Mutating a nanobody against a Motilibacter DUF7661 family protein

The target was a DUF7661 family protein from Motilibacter, with this sequence: MQRLRFDVYGRLRLEVVRDGGQWRVYRLGDGVRRPDPDVVIPPEVTADRVADVLEVEFHELGEPGREVRRI

The starting nanobody had this sequence: QVQLVESGGGLVQAGGSLTLSCVASGRTRLIGAMGWFRQAPGKEREFVAAINLLTGSTNYADSVKGRFTISRDDAKNTVYLQMNSLKPEETAVYYCAAAYPTRLDLTEGNVAYWGQGTQVTVSS

Plausible as they may seem, the structures and binding effects described here were all computed, and none was measured.

The first variant changed the binder's arginine 27 to tyrosine (numbering runs sequentially along each chain, not by an antibody scheme). Computed binding went down. Arg27, in the nanobody's first binding loop, CDR1, had formed a salt bridge with Glu55 on a helical part of the target. Tyrosine can donate a hydrogen bond but has no positive charge to offer a glutamate, so the lost attraction is a likely cause. The variant could not be placed reliably on the target, and the starting design remained the running best.

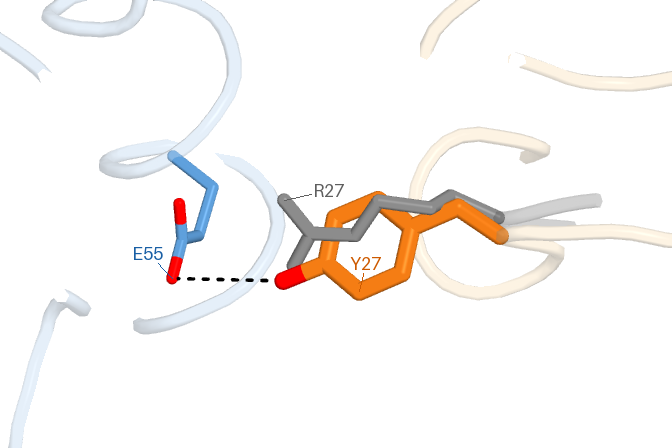
Arginine 27 to tyrosine beside the target's Glu55, with the old side chain in gray, the new one in orange and the target residue in blue. The close-ups each come from a single predicted structure, whose polar contacts are dashed; a bond that most other predictions lack is treated as absent in the text.

Next, leucine 104 in the binder's CDR3 was changed to phenylalanine. This variant was less likely to bind, by the model. Leu104 had rested against Pro42 and Glu44 in a loop of the target. Phenylalanine is also hydrophobic, but its larger, flat ring may have fitted that surface less well than a branched chain. With no dependable structure for the complex, that remains an inference, and leucine was kept.

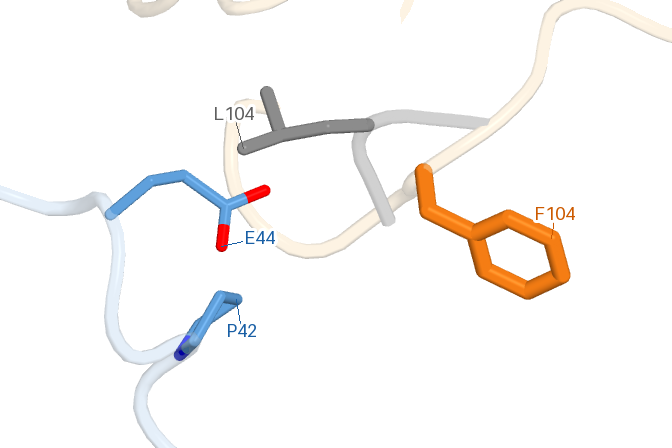
Leucine 104 to phenylalanine, shown with the target's Pro42 and Glu44.

The third variant combined arginine 27 to glutamine with leucine 104 to isoleucine, and it was predicted to bind more weakly than the running best. Its position on the target was uncertain. Glutamine is polar but neutral and could not preserve the salt bridge to the target's Glu55, while isoleucine branches closer to the backbone than leucine and would present a different shape to the target's Pro42 and Glu44. Either mutation could have been responsible, and neither was carried forward.

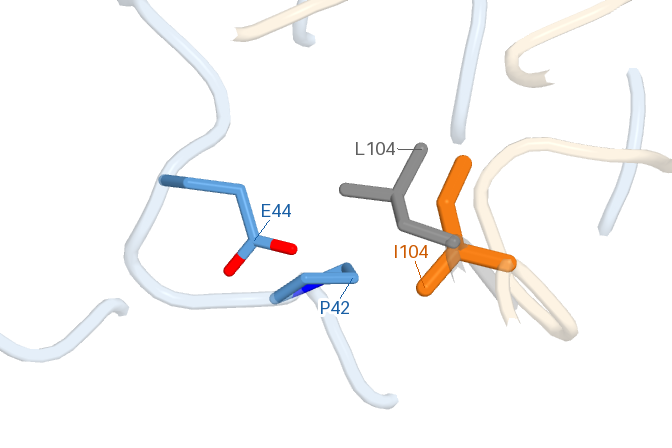
Leucine 104 to isoleucine, with Pro42 and Glu44 of the target.

Two CDR3 mutations followed together, tyrosine 100 to leucine and threonine 102 to glycine. The modelled interface deteriorated. Tyr100 had lain against the target's Val56, and Thr102 against its Val53, Val56 and Glu57, all helical residues. Glycine removes the side chain and makes a loop more flexible, so it could have cost both contact and shape. No trustworthy arrangement emerged to show this, and the effect of the leucine could not be separated out. The pair was dropped.

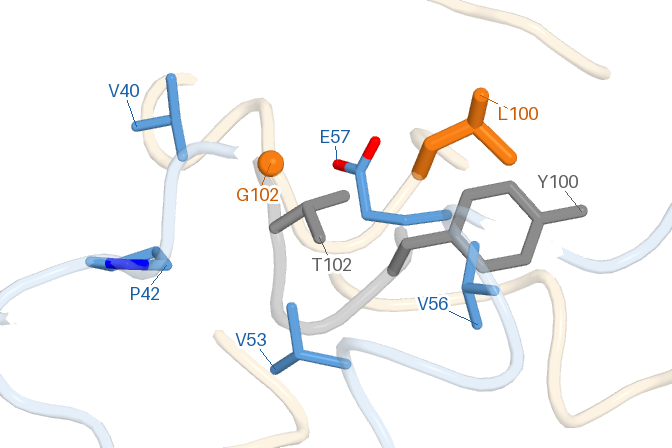
Threonine 102 to glycine and tyrosine 100 to leucine, with the target's Val40, Pro42, Val53, Val56 and Glu57.

Changing the binder's tyrosine 100 to lysine on its own made the modelled interaction weaker. The tyrosine's partner, Val56 of the target, is nonpolar and has nothing with which to compensate a charge. Bringing a lysine there may therefore have been costly, although the model did not settle on a binding geometry for this variant. The starting design stayed the running best.

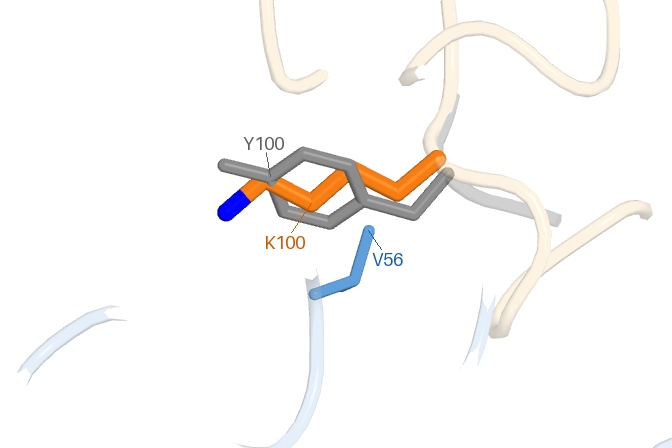
Tyrosine 100 to lysine next to the target's Val56.

The sixth variant changed asparagine 52 to arginine in CDR2 and threonine 102 to asparagine in CDR3. Computed binding went up sharply. The binder's Asn52 had only grazed Glu44 in the target loop, whereas the longer Arg52 lay against that glutamate and formed a salt bridge with it. At position 102, threonine's contacts with the target's Val53, Val56 and Glu57 gave way to a hydrogen bond from asparagine to Glu57. Each new side chain thus supplied a partner for an acidic group, which plausibly explains the gain, though this variant could not divide the credit between them. It became the running best, and both mutations were carried forward.

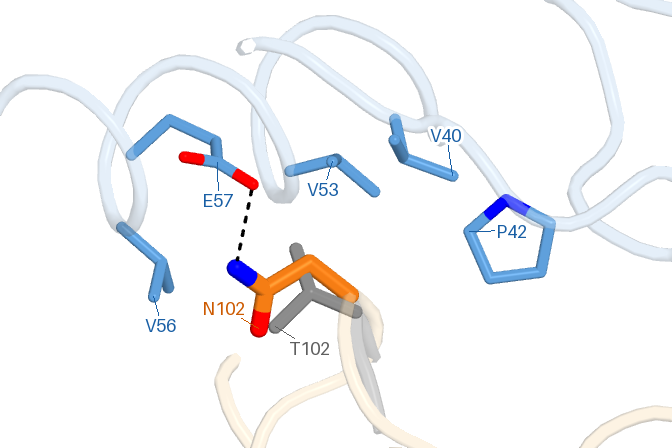
Threonine 102 to asparagine among the target's Val40, Pro42, Val53, Val56 and Glu57.

On that background, leucine 30 in CDR1 was changed to histidine, and the modelled interface improved. Leu30 had leaned on the target's Glu55 but could offer nothing to its carboxylate. His30 made a hydrogen bond to Glu55 and also touched the neighbouring Val56. Histidine combines polar nitrogens with a flat ring, which seems to suit a spot where an acidic and a nonpolar residue sit side by side. His30 joined the running best.

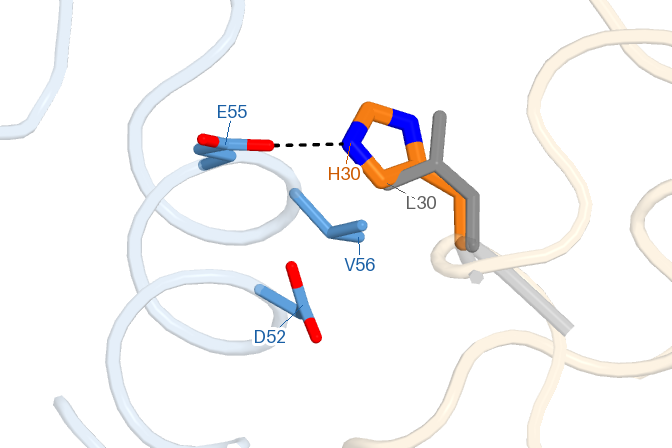
Leucine 30 to histidine, with Asp52, Glu55 and Val56 of the target.

The binder's asparagine 102 was then changed to tyrosine. By the model, this variant was far less likely to bind. The mutation removed the amide that had hydrogen-bonded to the target's Glu57, and no reliable complex was found. Tyrosine has a hydrogen-bonding group too, but holds it much farther from the backbone on a bulky ring, which may not have fitted where the compact threonine and asparagine had. Asn102 was retained.

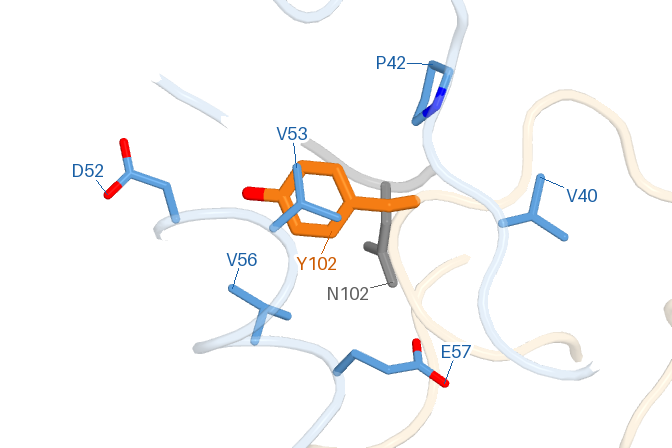
Asparagine 102 to tyrosine, with target residues including Val53, Val56 and Glu57.

Arginine 29 to serine in CDR1 was paired with leucine 104 to glutamate in CDR3. The modelled interaction got much weaker. Arg29 had lain against the target's Asp52, formed a salt bridge with it and made a backbone hydrogen bond with the target's Arg49, despite being close to that residue's positive charge. Serine is too short and uncharged to replace the salt bridge. Glutamate at 104, meanwhile, would put a negative charge near the target's Glu44. Both are reasonable suspects, but the variant's placement was too uncertain to check either, and it was set aside.

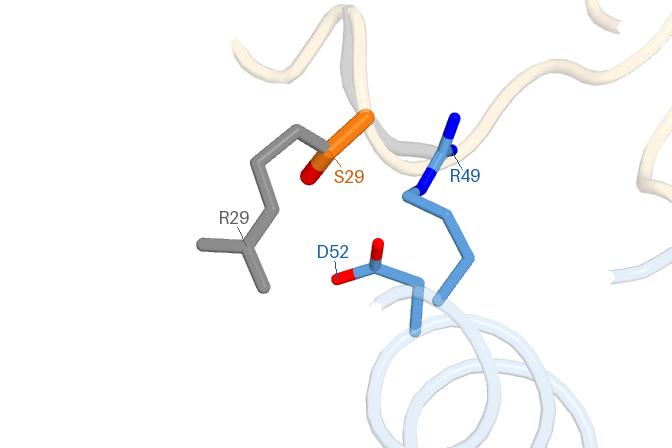
Arginine 29 to serine near the target's Arg49 and Asp52, with the variant laid onto the earlier design's pose.

The tenth variant changed the binder's tyrosine 100 to serine, and computed binding stayed about the same. Ser100 still touched the target's Val56. Nearby, the binder's Asn102 gained contact with the target's Val53 and Val56, along with a hydrogen bond to the backbone of Val53, which may have offset the loss of the ring. An aromatic side chain at 100 was apparently dispensable in this background. With no clear gain, however, the running best kept Tyr100.

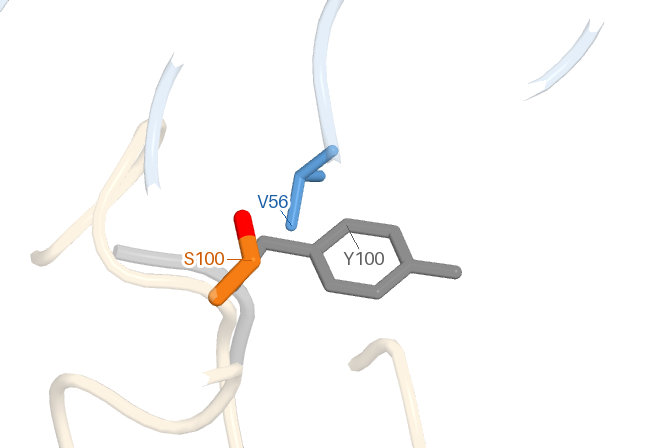
Tyrosine 100 to serine beside Val56 of the target.

Arginine 27 to tyrosine was next combined with tyrosine 100 to phenylalanine. The variant was predicted to bind far more weakly, and it had no well-defined position on the target. The old contacts explain this poorly: by now the binder's Arg27 only brushed the target's Glu55, and phenylalanine keeps the ring of the tyrosine that had met the target's Val56. Tyrosine at 27 had been unfavorable alone in the starting design, so it may have contributed, but Phe100 could not be cleared. The running best was unchanged.

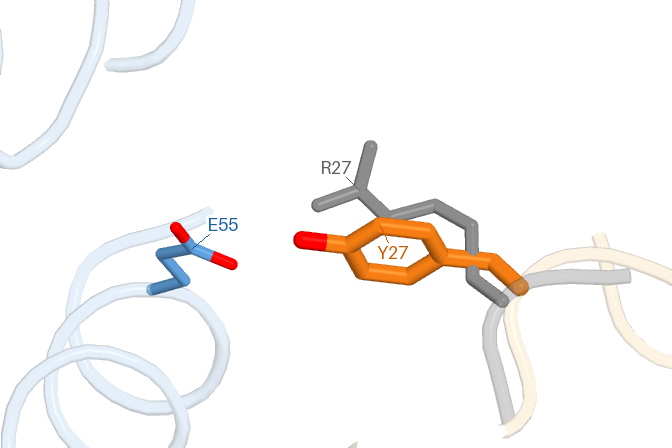
Arginine 27 to tyrosine near the target's Glu55, with the variant superimposed on the earlier design's pose.

The twelfth variant changed the binder's arginine 52 to asparagine, restoring the original residue. Computed binding went down. The salt bridge to the target's Glu44 became a hydrogen bond, and the binder's Leu54 gained contact with the same glutamate, but these did not make up the difference. A single reversion like this is informative because it tests one member of a pair separately. It showed that Arg52 contributed in its own right, probably through its charge and reach, while leaving the share of Asn102 open. Arg52 stayed.

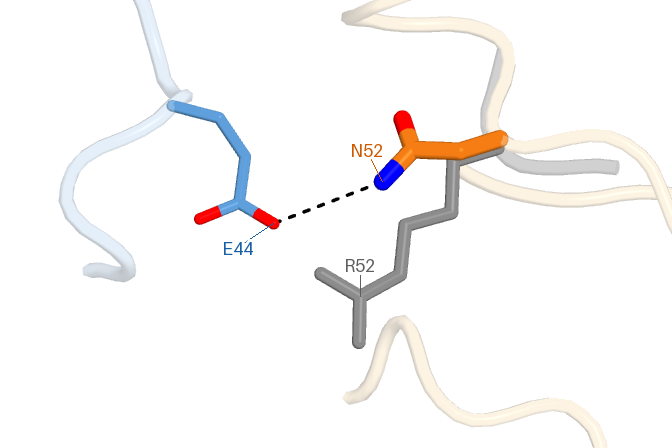
Arginine 52 to asparagine, shown with the target's Glu44.

Arginine 29 to isoleucine in CDR1 came together with leucine 54 to tyrosine in CDR2, and the modelled interface deteriorated greatly. Isoleucine could not reproduce the salt bridge from Arg29 to the target's Asp52, and tyrosine brought a larger, partly polar group to where Leu54 had met the target's Val45. The new contacts could not be determined with confidence. Both variants that replaced Arg29 had fared very poorly, which suggests that it mattered, although each carried a second mutation. Neither change was kept.

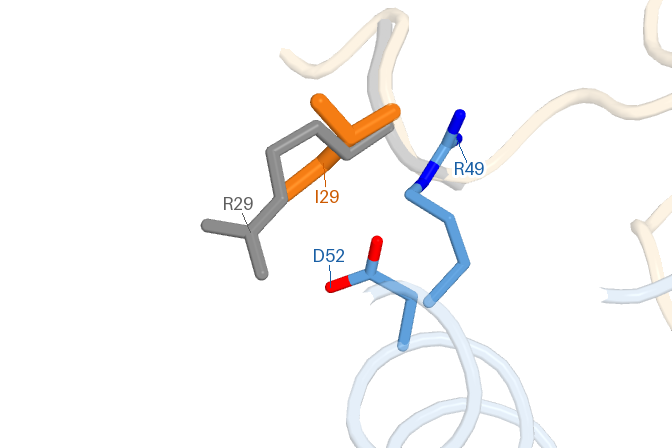
Arginine 29 to isoleucine, with Arg49 and Asp52 of the target.

The next variant changed histidine 30 to phenylalanine and tyrosine 100 to tryptophan. The model made it much less likely to bind and gave no convincing structure for the complex. Phenylalanine retains a ring but lacks the nitrogens that let His30 hydrogen-bond to the target's Glu55. Both binder positions had also touched the target's Val56, so enlarging them together may have crowded it. These explanations could not be told apart, and the running best kept His30 and Tyr100.

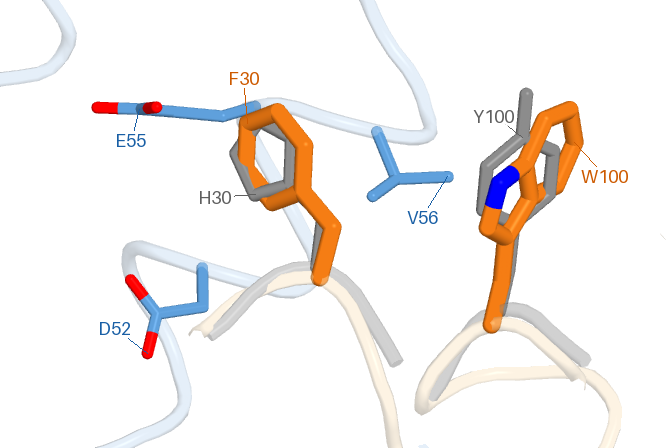
Histidine 30 to phenylalanine and tyrosine 100 to tryptophan, with the target's Asp52, Glu55 and Val56.

Proline 101 in CDR3 was then changed to isoleucine. This variant was predicted to bind more tightly. Pro101 had touched the target's Val53, and Ile101 kept that contact while extending to the target's Arg49 and Asp52. Elsewhere, the binder's Leu54 came into contact with the target's Glu44. Proline's side chain curls back onto its own backbone, whereas isoleucine projects outward and can lie against the carbon portions of even charged residues. Fuller coverage of the helical surface probably accounts for the gain, and the variant became the running best.

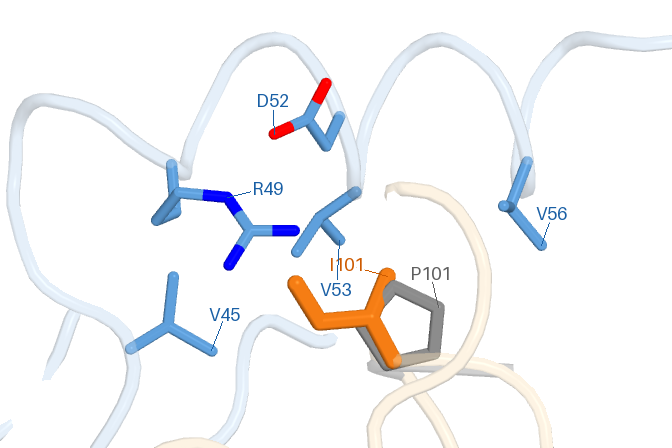
Proline 101 to isoleucine among the target's Val45, Arg49, Asp52, Val53 and Val56.

With the binder mutations leucine 54 to methionine and leucine 104 to glutamine, the modelled interaction got weaker. Met54 kept leucine's contacts with the target's Glu44, Val45 and Arg49 and added Thr46, while Gln104 still met the target's Pro42 and Glu44. The contacts alone therefore do not explain the decline. Both new side chains are more flexible than leucine, and glutamine is more polar, so holding them at the interface may have cost more. Both leucines were retained.

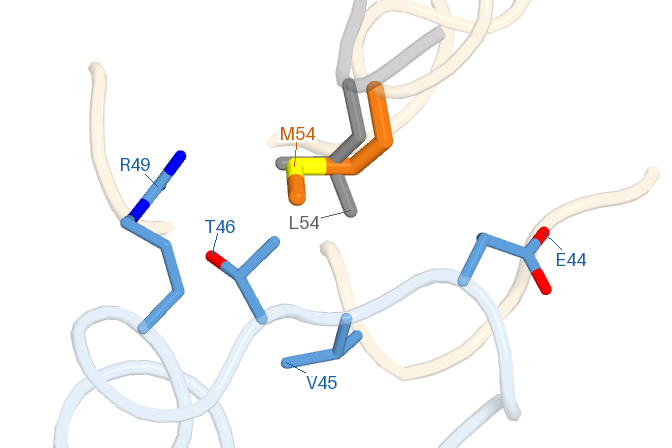
Leucine 54 to methionine, with Glu44, Val45, Thr46 and Arg49 of the target.

The best design overall carried leucine 30 to histidine, asparagine 52 to arginine, proline 101 to isoleucine and threonine 102 to asparagine. It was predicted to bind far more tightly than the starting nanobody, and its interface was modelled with confidence.

Its sequence was: QVQLVESGGGLVQAGGSLTLSCVASGRTRHIGAMGWFRQAPGKEREFVAAIRLLTGSTNYADSVKGRFTISRDDAKNTVYLQMNSLKPEETAVYYCAAAYINRLDLTEGNVAYWGQGTQVTVSS

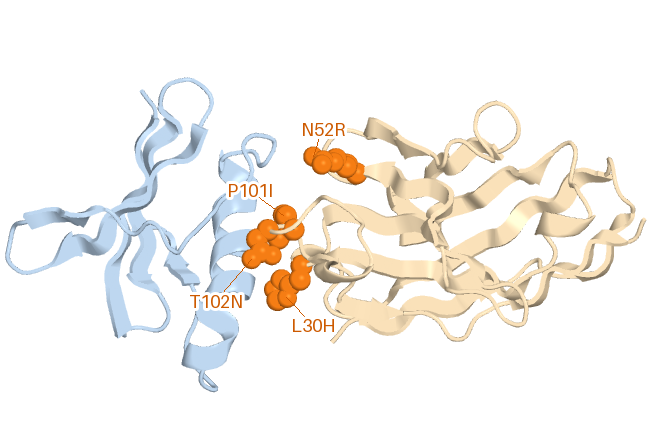
The whole final complex, with the target in pale blue, the binder in pale orange and the side chains that differ from the start as orange spheres.

Against this target, the predictions favor a binder that gives the acidic residues charged or hydrogen-bonding partners. That means arginine at binder position 52 for the target's Glu44, histidine at 30 for Glu55, a compact asparagine at 102 for Glu57 and arginine at 29 for Asp52. Single mutations support the first three choices, while the case for Arg29 rests on its contacts and on paired mutations.

Around those polar contacts, the predictions favor branched nonpolar side chains: isoleucine at 101 over the target's Arg49, Asp52 and Val53, and leucines at 54 and 104 along the target loop bearing Pro42, Glu44 and Val45, where the binder's Thr55 also rests. Position 100 covers the target's Val56 and accepted either tyrosine or serine. They argue against lysine at 100, tyrosine at 102, phenylalanine at 104 and tyrosine in place of Arg27. Less certainly, because the evidence came from pairs, they also discourage glycine at 102 and an acidic or polar residue at 104.